# Shaping a nanobody against SPTBN5

The target is human spectrin beta chain, non-erythrocytic 5 (SPTBN5).

Target sequence: TPTMEGSLEFKQHLLPGGRQPSSSSWDSCRGNLQGSSLSLFLDERMAAEKVASIALLDLTGARCERLRGRHGRKHTFSLRLTSGAEILFAAPSEEQAESWWRALGSTAA

Starting nanobody: EVQVVESGGGLVQPGGSLRLSCAASGFSLSTSGVGMGWYRQAPGNQHERVAIITSGGYTNYPDSVKGRFTISRDNAKNTGYLQMNSLKSEDTAVYYCATRVDTTFSAIWDYWGQGTQVTVSS

Folding the sequences together gives this model.
């Protein structure tokens, strides 16, 4: 699975078990896909050090879907983890959203 | 049962300070991989991240609170904190504590508290 990296916005829509979070909002990050792991970094120092991500997500068995402009963003896709958690992502362009969707889909499959 | 409960909110004048607490039960904050965050929502606004502390002690703040707010935790008391200084009316919101207690890399956050109200007004 190819390495992929880039700017994303993210929003945790569901918690494990499908539970609702008390707060849910879009935030910015830099995403880094290595093998079956997706790391999210909130700032440049965090990204440069690559040892203190806000989240390190195991994509094994996950499902990735294109959402096409839902939840107040245009270039969106979702990632449903086997835990039942769901994270929404928005890319800066449709081209980048498709690239992420393809990369995540081949990793999750 | 895993639970986090916020406390310490209240009414404060502009320029004042408050310290919010996030008391954890059912798990230990000292457990490897456990992270904590604070979020807030003001009426009519979207929720926003206020502070994050990773298990390794790395902290992150948005520009709106950087230099005024400090996240920390006290493992002996199994409690996280948000120290809020130089408070402004724009800081008025319900503040929520979030934790990730599951080390299986299956979520960004696992558990949330129910919130504590902070009101900054004359």
């Amino acid at each position: 699975t190819p390495t992929m990296e880039g700017s994303l916005e993210f929003k945790q829509h569901l918690l494990p078990g499908g539970r609702q979070p008390s707060s849910s909002s879009w935030d910015s990050c830099r995403g880094n896909l290595q093998g079956s792991s997706l790391s999210l970094f909130l700032d440049e120092r965090m990204a440069a050090e690559k040892v203190a991500s806000i989240a390190l997500l195991d994509l094994t068995g996950a499902r990735c879907e294109r959402l096409r402009g839902r939840h107040g963003r245009k270039h969106t896709f979702s990632l449903r983890l086997t835990s039942g958690a769901e994270i929404l992502f928005a890319a800066p362009s449709e081209e980048q959203a498709e690239s992420w969707w393809r990369a995540l889909g081949s990793t999750a499959a | 049962e895993v639970q986090v409960v916020e406390s310490g909110g209240g009414l404060v004048q502009p320029g004042g300070s408050l310290r919010l607490s996030c008391a954890a039960s059912g798990f230990s904050l000292s457990t490897s991989g456990v992270g904590m965050g604070w979020y807030r929502q003001a009426p009519g606004n979207q929720h926003e991240r206020v502070a994050i502390i990773t298990s390794g002690g790395y902290t992150n703040y948005p520009d709106s609170v950087k230099g005024r707010f400090t996240i920390s935790r006290d493992n002996a008391k199994n409690t996280g904190y948000l120290q809020m200084n130089s408070l402004k009316s724009e800081d008025t919101a319900v503040y929520y504590c979030a934790t990730r207690v599951d080390t299986t890399f299956s979520a960004i956050w696992d558990y949330w508290g129910q919130g504590t109200q902070v009101t900054v007004s004359s």

All structures and outcomes here are computed predictions, not laboratory measurements.

## Trial 1

What happens when the nanobody's CDR1 loop takes V34M and M36V (numbering each chain sequentially)?

Result: The variant ranks about level with the start, which remains the working design. The longer methionine at 34 reaches target I54, while position 36 has no lasting contact either way. Other contacts come and go around the interface, with no net predicted benefit.

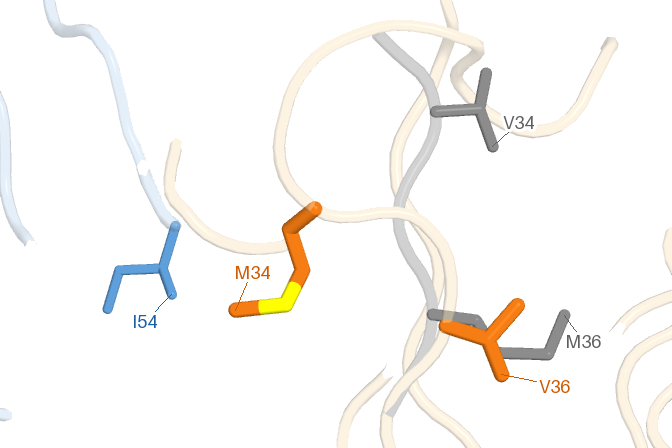
V34M and M36V near target I54, with the old binder overlaid on the new pose, old side chains in gray, new ones in orange and target residues in blue. Each close-up shows one of several predicted models, with close polar atoms joined by dashes; the text follows the consensus of the predictions, so the two can differ.

## Trial 2

How does the design respond to T54V in CDR2 and V101G in CDR3?

Result: It ranks higher and becomes the working design. Binder T54 only grazes target M46, A52 and S53, whereas valine settles against A52. Trading a hydroxyl for a methyl plausibly suits that small nonpolar neighbor. Position 101 has no steady contact before or after, but glycine could alter the loop's flexibility, so either substitution may contribute.

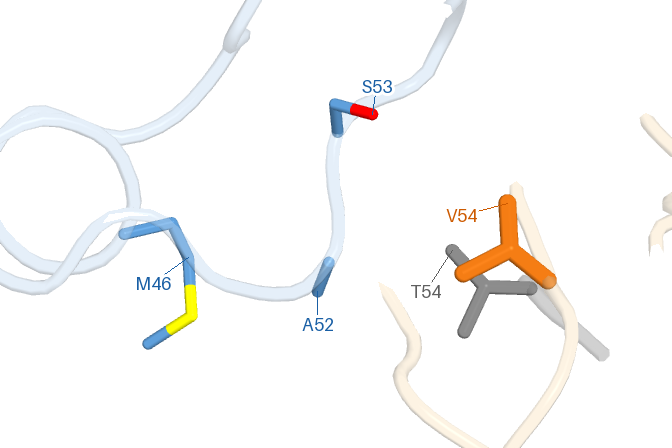
T54V beside target M46, A52 and S53.

## Trial 3

What do T104S, F105L and I108M do together in CDR3?

Result: The variant probably ranks lower, and the working design stands. Binder I108 nestles among target F10, Q12, L40, I54, A55 and I87. Methionine keeps much of this but loses L40, I87 and the backbone hydrogen bond to Q12, suggesting that a flexible chain fits less snugly than branched isoleucine. Binder L105 retains the contact with target L56 and the backbone bond to D58, while position 104 still only brushes L56.

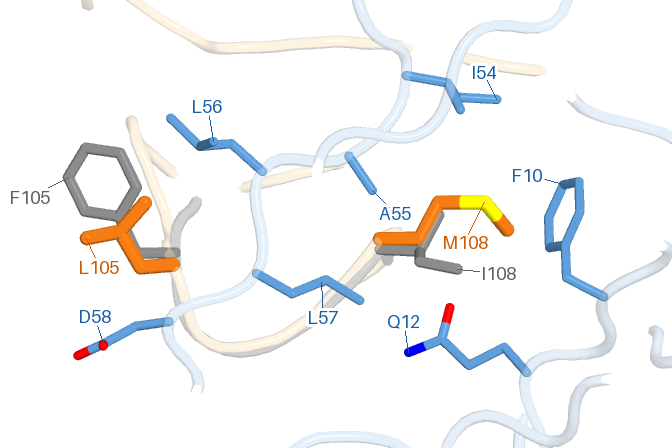
I108M and F105L with target F10, Q12, I54, L56 and D58.

## Trial 4

Where does the design land with V54F and Y58M in CDR2, plus T104V and W109S in CDR3?

Result: It scores far below the working design and is dropped. The variant cannot be placed reliably on the target, so only the old contacts offer clues. Binder V54 and Y58 both rest on target A52, and binder W109 lies against target I54 while its backbone bonds to Q12. Removing the tyrosine and tryptophan rings while adding bulk at 54 could upset that fit, though no single substitution can be blamed.

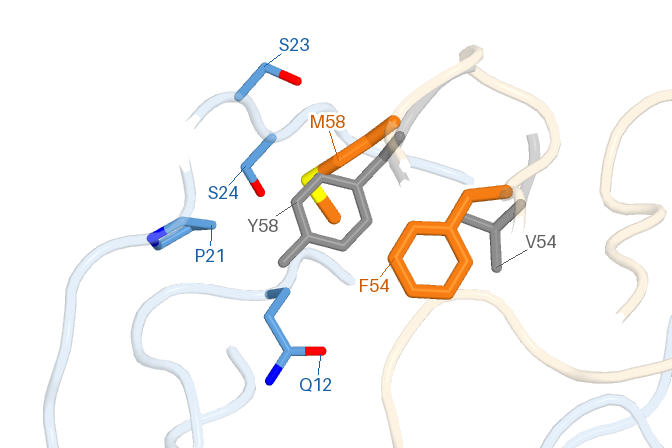
Y58M and V54F, with the old binder overlaid on the new pose and target Q12, P21, S23 and S24 drawn.

## Trial 5

What if V34M, G35S and M36V in CDR1 accompany S106R in CDR3?

Result: This combination comes out ahead in the prediction, and all four substitutions carry forward. The CDR1 positions make no stable target contact before or after. Binder R106 keeps serine's backbone hydrogen bond to target S83 and adds packing against P16. Arginine's long hydrocarbon stem may suit the proline ring well enough to offset the like charge of nearby target R19, although S106R is not tested alone.

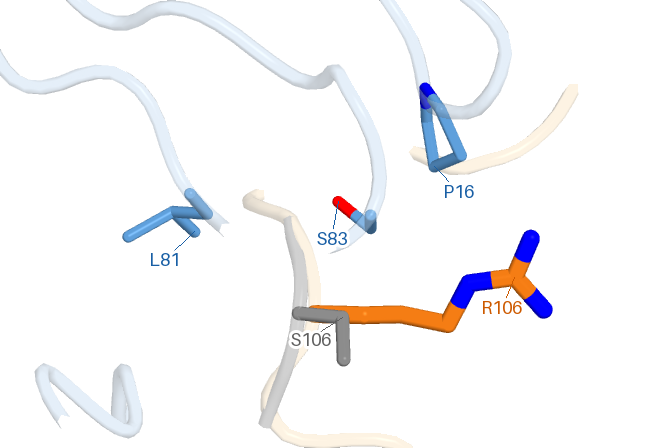
S106R with target P16, L81 and S83.

## Trial 6

Do S32A in CDR1 and S55R in CDR2 shift the ranking?

Result: The ranking is essentially unchanged, and neither is kept. Neither position engages the target steadily with its old or new side chain, which may explain why even an added charge matters little. Elsewhere, binder I52 picks up a contact with target L42.

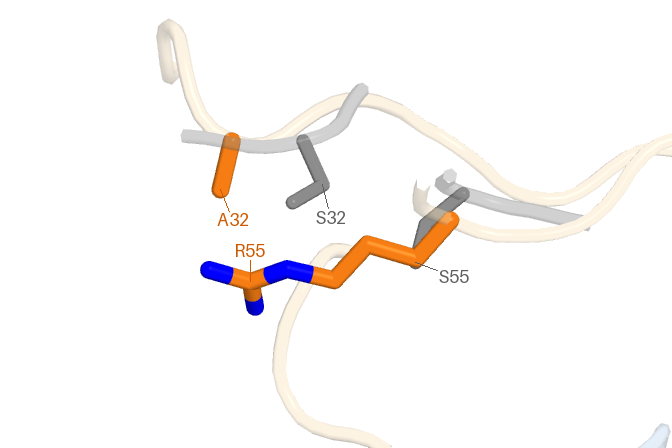
S32A and S55R, with no target residue close enough to draw.

## Trial 7

What comes of I52L in CDR2 paired with T104S in CDR3?

Result: The pair ranks slightly worse and is set aside. Binder I52 sits against target I54, but leucine, branching one carbon farther out, only skims that residue and L42. Binder S104 makes just a glancing contact with target L56. Framework R49 and CDR2 N60 also lose their packing on target L42, so a looser patch may explain the small decline, despite gains elsewhere.

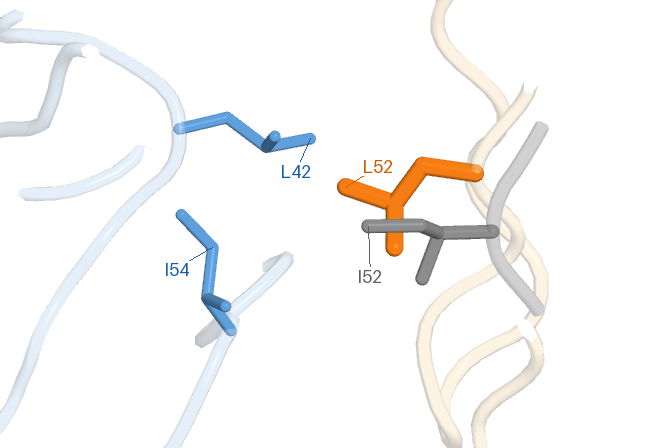
I52L with target L42 and I54.

## Trial 8

How do V54T and S55R in CDR2 fare alongside P62A in the framework?

Result: They are disfavored by the calculation, leaving the working design in place. Threonine still meets target A52, and binder positions 55 and 62 have no steady contacts, so the direct interactions explain little. Farther away, binder Y58 shifts from target A52 to M46, and binder F105 loses its backbone bond to target D58. A preference for valine at 54 would agree with trial 2, though neither trial isolates it.

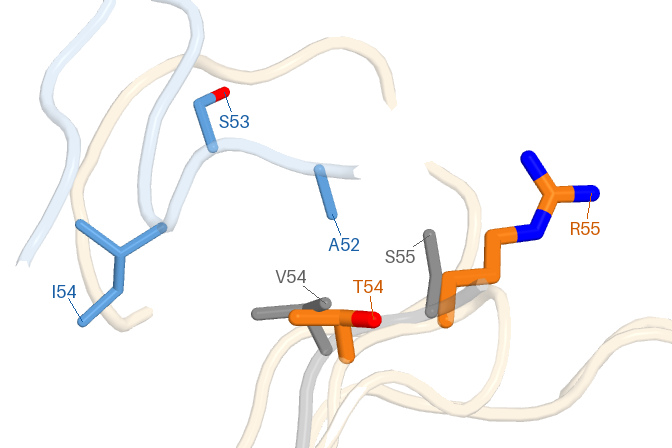
V54T and S55R near target A52, S53 and I54.

## Trial 9

What is the effect of Y58W in CDR2 with D110F in CDR3?

Result: The variant ranks far lower and is discarded. In the working design, binder Y58 leans on target A52, and binder D110 makes a backbone hydrogen bond to target R19. No dependable pose emerges after the substitutions. Tryptophan may be too large at 58, or phenylalanine may remove a useful negative charge near the target's arginine.

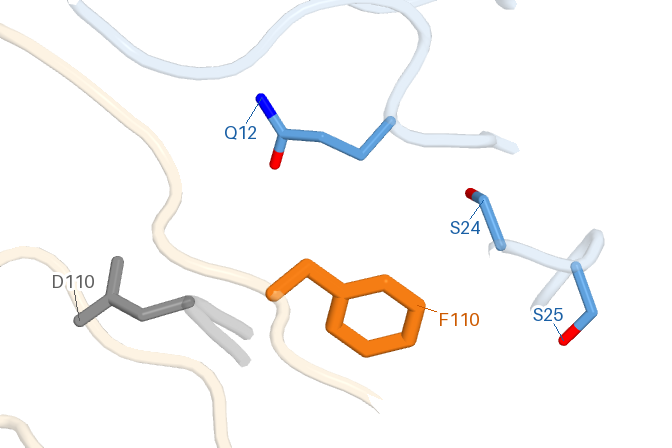
D110F, with the old binder superimposed on the new pose and target Q12, S24 and S25 drawn.

## Trial 10

How does the prediction treat I52T in CDR2 and F105Y in CDR3?

Result: The pair scores above the working design, and both substitutions are adopted. Binder T52 still touches target I54, and binder Y105 preserves the packing on target L56 and the backbone bond to D58. Each adds a hydroxyl, but no new hydrogen bond appears. Framework Y39 and R49 gain packing on target S23 and D27, respectively, while binder I108 loses target L40 and I54. These mixed changes do not clearly explain the gain.

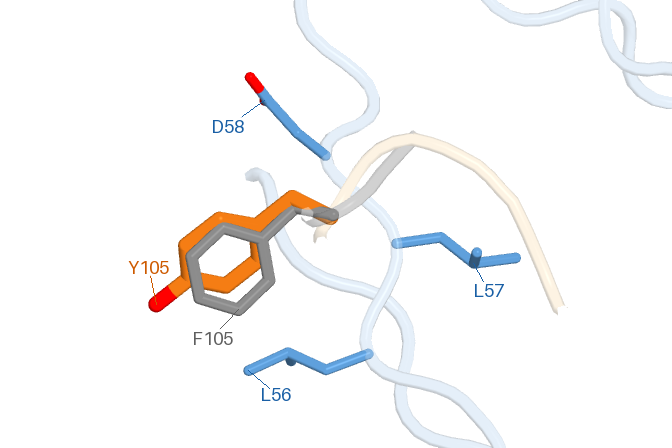
F105Y beside target L56, L57 and D58.

## Trial 11

What follows from V54F and S55R, both in CDR2?

Result: The variant comes out behind in the prediction and is not kept. Binder V54 contacts target A52 and I54, and phenylalanine extends this to L42, M46 and S53, while binder R55 stays unengaged. However, binder T52 loses target I54, and the framework packing gained in trial 10 disappears. The ring may win its extra contacts by displacing its neighbors.

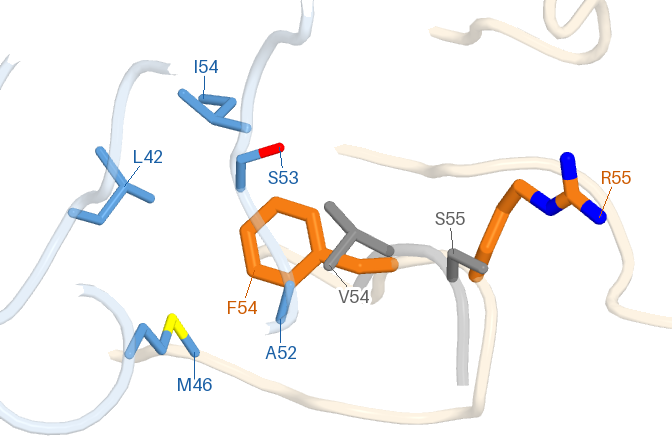
V54F and S55R with target L42, M46, A52, S53 and I54.

## Trial 12

What happens when CDR3 receives R100L, R106M and A107L?

Result: The calculation strongly disfavors the set, so the working design stays. Beforehand, binder R100 hydrogen-bonds to the backbone of target I54, while binder R106 and A107 lie against target P16. The variant's pose is too uncertain to read. Leucine's side chain cannot replace arginine's hydrogen bond at 100 and may crowd the space at 107, but these causes are inferred.

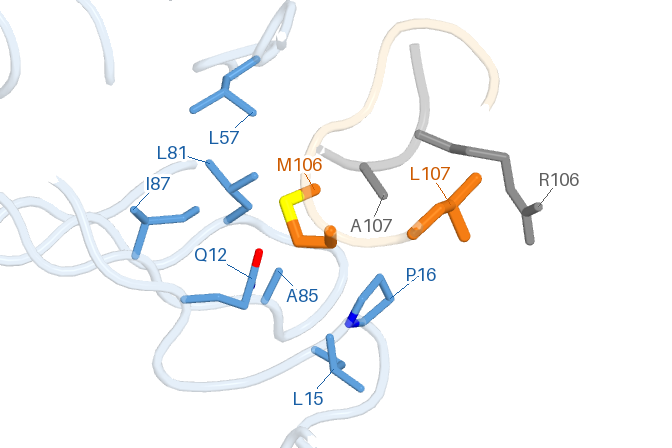
R106M and A107L, with the old binder laid over the new pose and target Q12, L15, P16 and L81 among the residues drawn.

## Trial 13

Does it matter if CDR1 reverts through M34V and S35G while CDR2 takes S55R?

Result: The variant scores about the same, and the working design is retained. None of these positions holds a steady target contact in either form, and some lost packing elsewhere has little effect. Together with trial 1, this hints that S106R matters more than the CDR1 substitutions in trial 5.

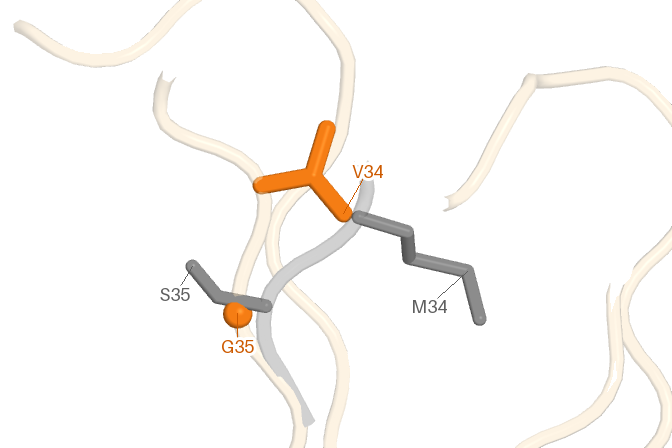
M34V and S35G, with no target residue near enough to show.

## Trial 14

What does T52M in CDR2 do on its own?

Result: It ranks roughly even with the working design, so threonine stays. Both side chains reach target I54. Binder S55 gains a hydrogen bond to the backbone of target S53, while binder Y105 loses its backbone bond to target D58. These and several packing shifts appear to balance out.

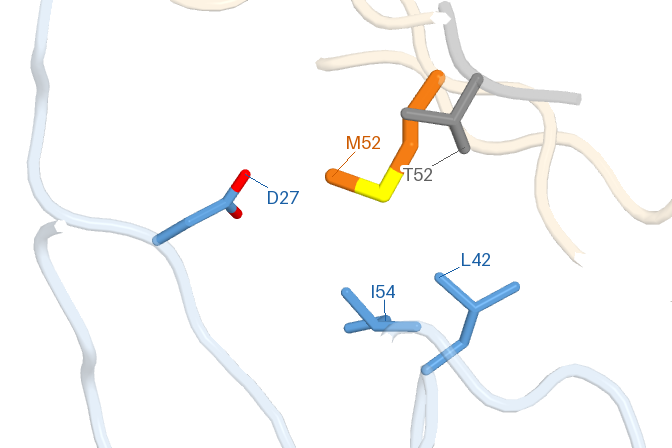
T52M with target D27, L42 and I54.

## The final design

The best design is the one from trial 10, which ranks far above the start and has a confidently predicted interface. It carries V34M, G35S, M36V, I52T, T54V, V101G, F105Y and S106R.

Final sequence: EVQVVESGGGLVQPGGSLRLSCAASGFSLSTSGMSVGWYRQAPGNQHERVATIVSGGYTNYPDSVKGRFTISRDNAKNTGYLQMNSLKSEDTAVYYCATRGDTTYRAIWDYWGQGTQVTVSS

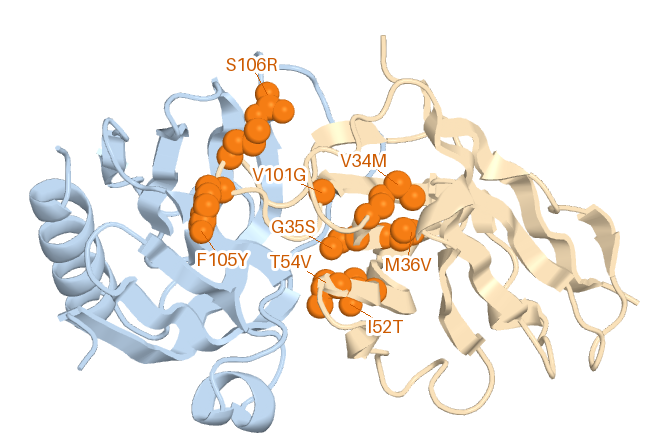
The final complex, with the target in pale blue, the binder in pale orange and side chains that differ from the start as orange spheres.

## What this target wants from a binder

The predictions favor a CDR3 that combines close packing with backbone hydrogen bonds. Branched I108 fits against target F10, Q12, A55 and I87, aromatic Y105 and W109 cover target L56 and I54, and R106 and small A107 meet target P16. Binder R100 and D110 add hydrogen bonds to target I54 and R19.

In CDR2, they favor compact, nonpolar valine at 54 and tyrosine at 58, both against target A52, with threonine or methionine at binder position 52. The framework also carries part of the interface, though these positions go unvaried: Y39, H47, Y96 and W112 line the target loop around S23, and R49 forms a salt bridge with target D27.

The calculations argue against extra bulk at binder 54 and against combinations that replace binder Y58, R100, A107, W109 or D110, although grouped substitutions leave individual blame uncertain. Added contacts alone are a poor guide, since a side chain can touch more of the target while the design ranks lower.